The surface this nanobody covered was a mostly helical patch on a YubB ferredoxin-like domain-containing protein from Alphaproteobacteria, where glutamates and lysines sat among nonpolar side chains.

Target sequence: MGYRSDVGIIVAFKTREDMEKVIATYKMNPDVQRLDLFAEWSIYHREKSPPQDWGKNELCEVFFLQYKNTDVKWYDEHADVQGIRHLTQVANNFGEEQGMYHAWKELNVGEDGAIHQDEGSWEGGNNTFELSNFCDSMLEVSHPEIQFGTEYSGNMDIIGEIPNGEKEKVDG

Starting nanobody: QVQLVESGGGLVQPRGSLRLSCAASGFTLSLFFISWYRQAPGKEREMVSTILSIGDFTNYSDSVKGRFTISRDNAKNTVYLHMNSLKPEDTAVYYCNAFVGPGAPWGQGTQVTVSS

All structures and binding verdicts here were computed, with no experiment behind them. Numbering runs sequentially along each chain and follows no antibody scheme.

At the outset, the binder's CDR2 lay against target Glu20, Lys21, Ala24, Met28 and Phe94, while CDR3 reached target Ile23, Lys27, Phe38 and Ile43. CDR1 and the framework added further contacts. Each mutant was built on, and compared with, the best design so far, called the reference.

### Mutant 1: positions 33, 52, 99 and 101

With tyrosine in place of Phe33, arginine of Leu52, methionine of Phe99 and tyrosine of Gly101, the predicted binding verdict was unfavorable. Phe33 had rested against target Glu20 and Ile23, Leu52 against Glu20 and Lys21, and Phe99 against Ile23, Lys27 and Phe38. The mutant could not be placed reliably, so its contacts offered no explanation.

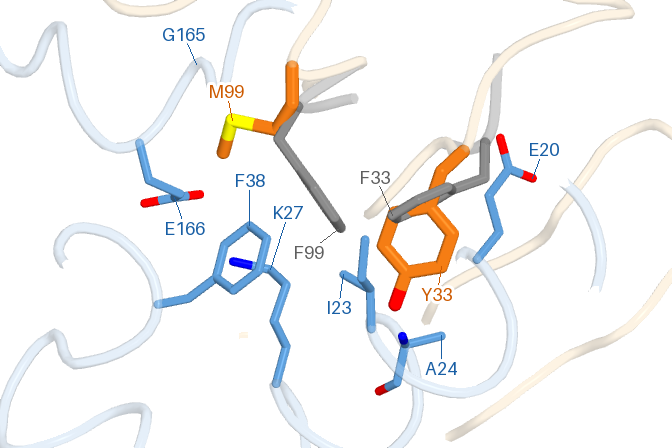
Methionine for Phe99 and tyrosine for Phe33 (old gray, new orange), overlaid on the earlier pose, with target Glu20, Ile23, Lys27 and Phe38 in blue. Here and below, any dashes link polar atoms that lie close in one sampled model; the text follows the consensus of the predictions, so the two can differ.

### Mutant 2: positions 52 and 99

Computationally, the binder carrying isoleucine in place of Leu52 and leucine in place of Phe99 bound favorably compared with the reference, and replaced it. Ile52 still met target Glu20 and Lys21. Leu99 kept target Phe38 but gave up Ile23, Lys27 and a backbone hydrogen bond with Gly165. The binder shifted, bringing its Phe57 against target Ala24, so the benefit may have come from its overall seating.

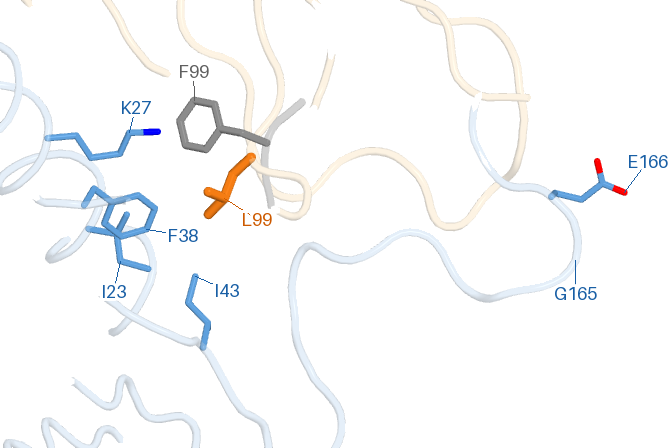
Leucine for Phe99, with target Ile23, Lys27, Phe38 and Gly165.

### Mutant 3: positions 32, 55, 59 and 101

Applied to the reference, leucine in place of Phe32, alanine of Gly55, phenylalanine of Asn59 and leucine of Gly101 strongly disfavored predicted binding. Only Asn59, against target Met28, had made a substantial contact, while the others had grazed the surface. No dependable binding mode emerged to separate their effects.

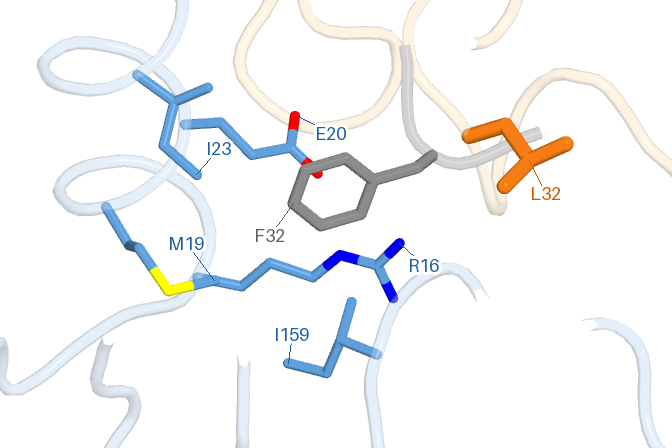
Leucine for Phe32, overlaid on the earlier pose, with target Arg16, Glu20 and Ile159.

### Mutant 4: positions 53, 56, 57 and 103

With valine in place of Ser53, glycine of Asp56, and isoleucine of both Phe57 and Gly103, modelled binding went down sharply. Ser53 had hydrogen-bonded to target Glu20, and Phe57 had covered target Lys21, Ala24 and Phe94. The other two had no stable contacts. Losing the hydroxyl and the ring was a plausible cause, although the mutant's placement was uncertain.

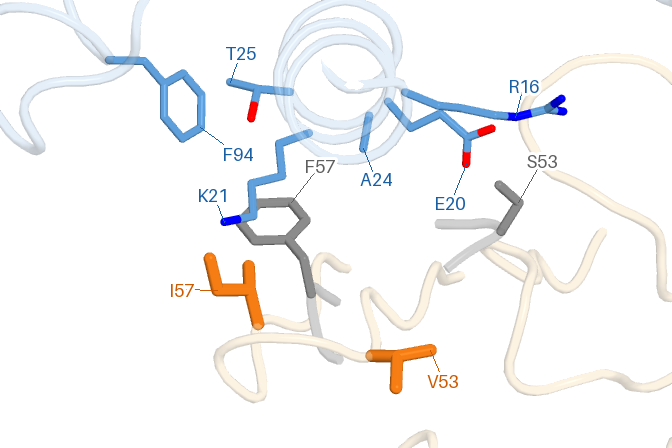
Isoleucine for Phe57 and valine for Ser53, with target Glu20, Lys21, Ala24 and Phe94.

### Mutant 5: position 102

For leucine in place of Pro102, the computed verdict was unfavorable. Neither residue engaged the target consistently, yet the binder moved and its Leu99 lost target Phe38. Proline restricts the backbone, so it may have helped hold CDR3 in shape.

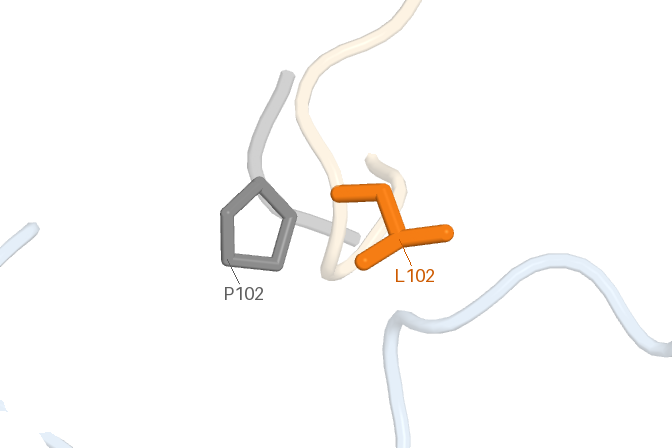
Leucine for Pro102, with no target residue near enough to draw.

### Mutant 6: position 59

Computationally, the binder carrying phenylalanine in place of Asn59 bound much less favorably than the reference. Asparagine had sat against target Met28, whereas the mutant found no convincing orientation. A ring might seem a good partner for methionine, but it was probably too bulky here. This substitution alone could have accounted for the third mutant's result.

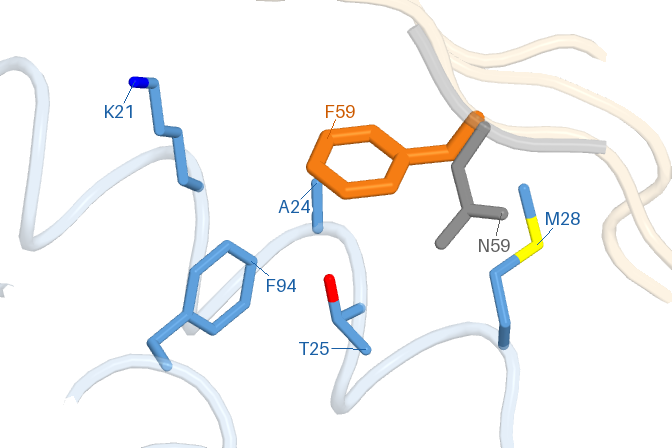
Phenylalanine for Asn59, with target Ala24, Thr25 and Met28.

### Mutant 7: positions 29, 33, 53 and 57

Applied together, proline in place of Leu29, alanine of Phe33, threonine of Ser53 and tyrosine of Phe57 strongly favored predicted binding. All four entered the reference.

Tyr57 kept the ring contacts with target Lys21 and Phe94 and added a hydrogen bond to Thr25. Ala33 only brushed target Glu20, where phenylalanine had covered Glu20, Ile23 and Ala24. Thr53 bonded to Glu20 through its side chain alone, and position 29 still had no stable contact.

The binder also resettled. Its Asn59 traded target Met28 for a hydrogen bond to the Ala24 backbone, and its Leu99 left target Phe38 for Glu20 and Ala24. Removing the ring at 33 may have made room, but no substitution could be credited alone.

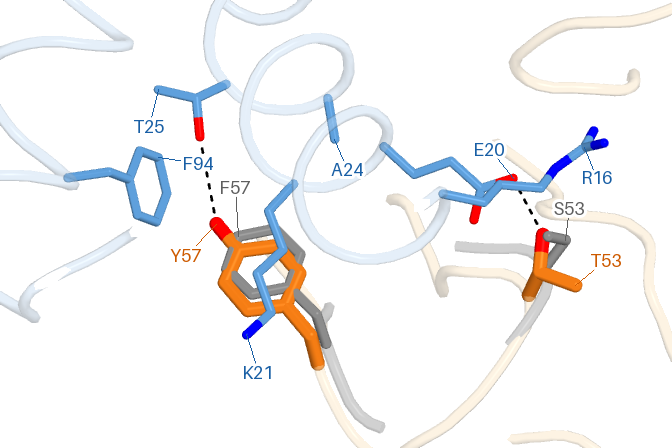
Tyrosine for Phe57 and threonine for Ser53, with target Glu20, Lys21, Thr25 and Phe94.

### Mutant 8: position 53

With serine back in place of Thr53, predicted binding went up, and this mutant became the reference. Serine kept the side-chain hydrogen bond to target Glu20 and restored the one from its own backbone. Threonine's extra methyl group may have hindered that arrangement, and the preceding gain had probably come despite it.

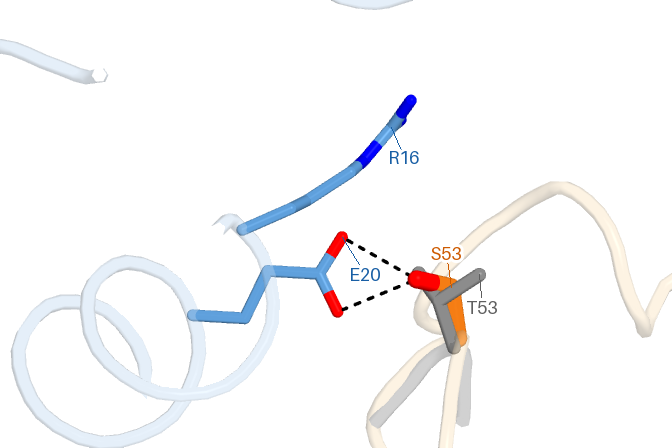
Serine for Thr53, with target Arg16 and Glu20.

### Mutant 9: positions 33 and 54

For isoleucine in place of Ala33 and phenylalanine in place of Ile54, the modelled verdict was strongly unfavorable. Both made fuller contact than their predecessors, Ile33 with target Glu20 and Ile23, and Phe54 with Glu17. However, binder Leu99 lost target Glu20 and Ala24, and binder Asn59 exchanged its bond to the Ala24 backbone for contacts with Thr25 and Met28. The added bulk seemed to displace more useful interactions.

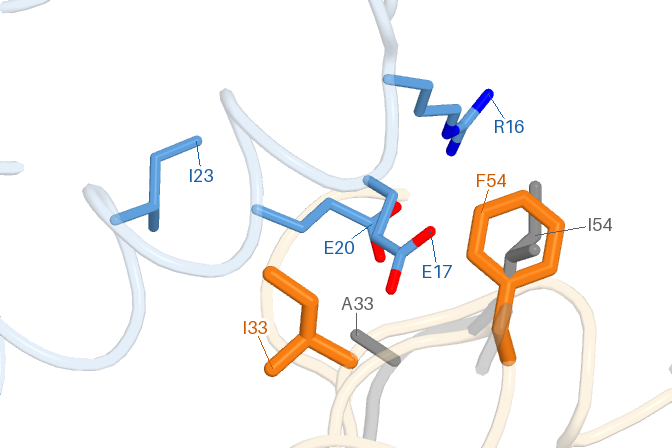
Phenylalanine for Ile54 and isoleucine for Ala33, with target Glu17, Glu20 and Ile23.

### Mutant 10: position 59

Computationally, the binder carrying tryptophan in place of Asn59 bound far less favorably than the reference. The indole lay against target Thr25 and Met28, but the hydrogen bond to the Ala24 backbone disappeared, as did the one from binder Tyr57 to Thr25. As with phenylalanine, a large ring appeared to suit this spot poorly.

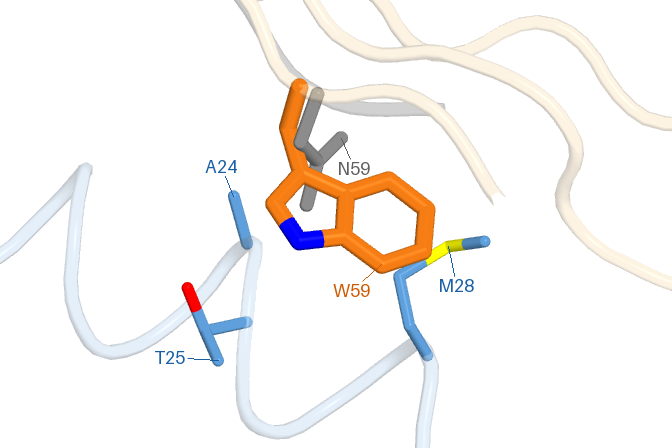
Tryptophan for Asn59, with target Ala24, Thr25 and Met28.

### Mutant 11: position 57

Applied to the reference, phenylalanine in place of Tyr57 was about neutral for predicted binding, and tyrosine stayed. The ring still met target Lys21 and Phe94, and only the hydrogen bond to Thr25 was lost. That bond therefore seemed to add little, making it an unlikely explanation for the seventh mutant's gain.

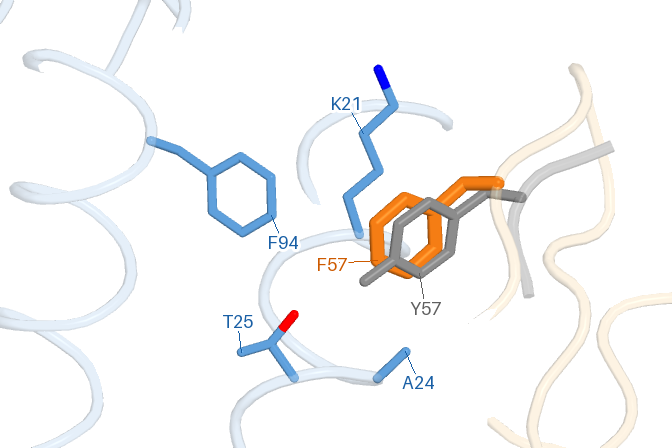
Phenylalanine for Tyr57, with target Lys21, Thr25 and Phe94.

### Mutant 12: positions 59, 99, 104 and 105

With phenylalanine in place of Asn59, histidine of Ala104, and glutamate of both Leu99 and Pro105, expected binding fell steeply. Positions 104 and 105 had lacked stable contacts, but Leu99 had nestled among target Glu20, Ile23, Ala24 and Lys27. A carboxylate there could have been costly to bury beside Glu20. The complex was too uncertain to tell, and phenylalanine at 59 had already been harmful alone.

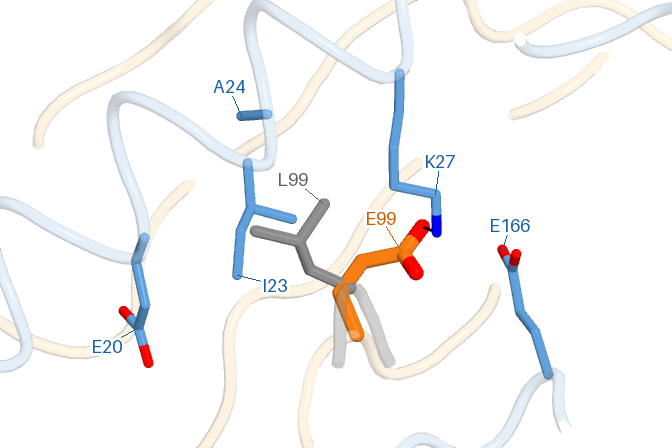
Glutamate for Leu99, with target Glu20, Ile23, Ala24 and Lys27.

### Mutant 13: position 50

For phenylalanine in place of Thr50, the computed verdict was heavily unfavorable. The ring kept threonine's contact with target Ala24 and reached Met28, but binder Tyr57 and Asn59 lost their hydrogen bonds to target Thr25 and the Ala24 backbone, respectively. It probably wedged this part of CDR2 away from the helix.

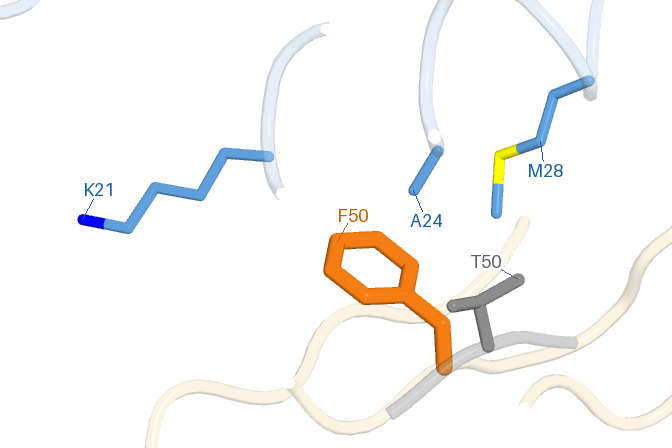
Phenylalanine for Thr50, with target Lys21, Ala24 and Met28.

### Mutant 14: positions 32, 52, 99 and 103

Computationally, the binder carrying tyrosine in place of Phe32, valine of both Ile52 and Leu99, and leucine of Gly103 bound much less favorably than the reference. Val52 lost target Glu17. Val99 kept target Ile23 and a backbone hydrogen bond to Lys27, but no longer nestled against Glu20, Ala24 or Lys27. Positions 32 and 103 made little or no contact, so valine's shorter reach was the likelier cause.

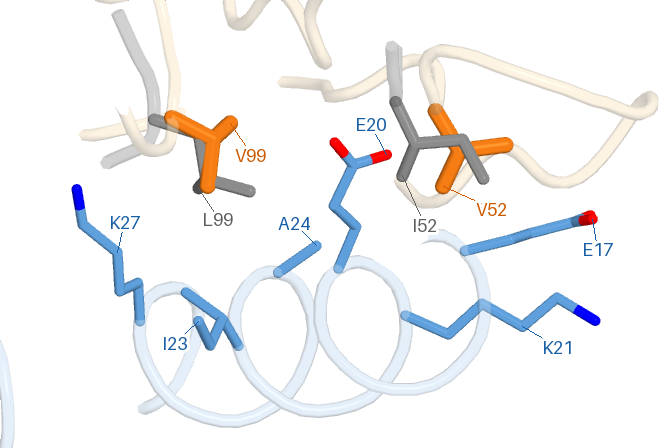
Valine for both Leu99 and Ile52, with target Glu17, Glu20, Ile23, Ala24 and Lys27.

### Mutant 15: positions 52 and 104

Applied to the reference, serine in place of both Ile52 and Ala104 strongly disfavored modelled binding. Ile52 had lain across target Glu17, Glu20 and Lys21, whose charged tips sit on carbon stems that offer nonpolar surface, while Ala104 had no lasting contact. Serine was probably too small and polar at 52, though there was no trustworthy placement to confirm this.

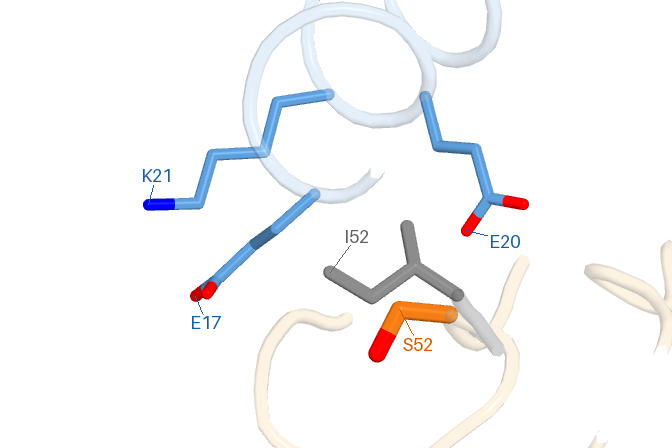
Serine for Ile52, overlaid on the earlier pose, with target Glu17, Glu20 and Lys21.

### What this target wanted

The best design was the eighth mutant, with Pro29, Ala33, Ile52, Tyr57 and Leu99 as its changes from the start. Its interface was modelled with confidence, and its predicted binding was far better than the starting nanobody's.

Final sequence: QVQLVESGGGLVQPRGSLRLSCAASGFTPSLFAISWYRQAPGKEREMVSTIISIGDYTNYSDSVKGRFTISRDNAKNTVYLHMNSLKPEDTAVYYCNALVGPGAPWGQGTQVTVSS

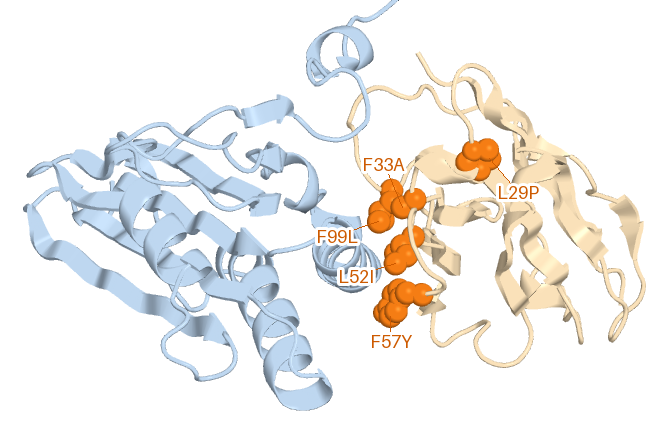
The final complex, with the target pale blue, the binder pale orange and side chains that differ from the start as orange spheres.

The predictions favored a close fit along the target helix around Glu20 to Met28, carried largely by CDR2. On the binder, they preferred serine at 53 to hydrogen-bond with target Glu20, asparagine at 59 to reach the target's Ala24 backbone, and compact threonine at 50. Either tyrosine or phenylalanine served at 57, against target Lys21 and Phe94.

Combined substitutions suggested, less firmly, isoleucine at binder position 52, leucine at 99 and a small residue at 33. Binder Met47 and Val100 also lined the interface but were never varied.

The changes to avoid, by these predictions, were large rings at binder positions 50 and 59, and probably shorter or charged side chains at 52 and 99 or the loss of Pro102. Extra contact did not pay when it disturbed how the neighboring residues met the helix.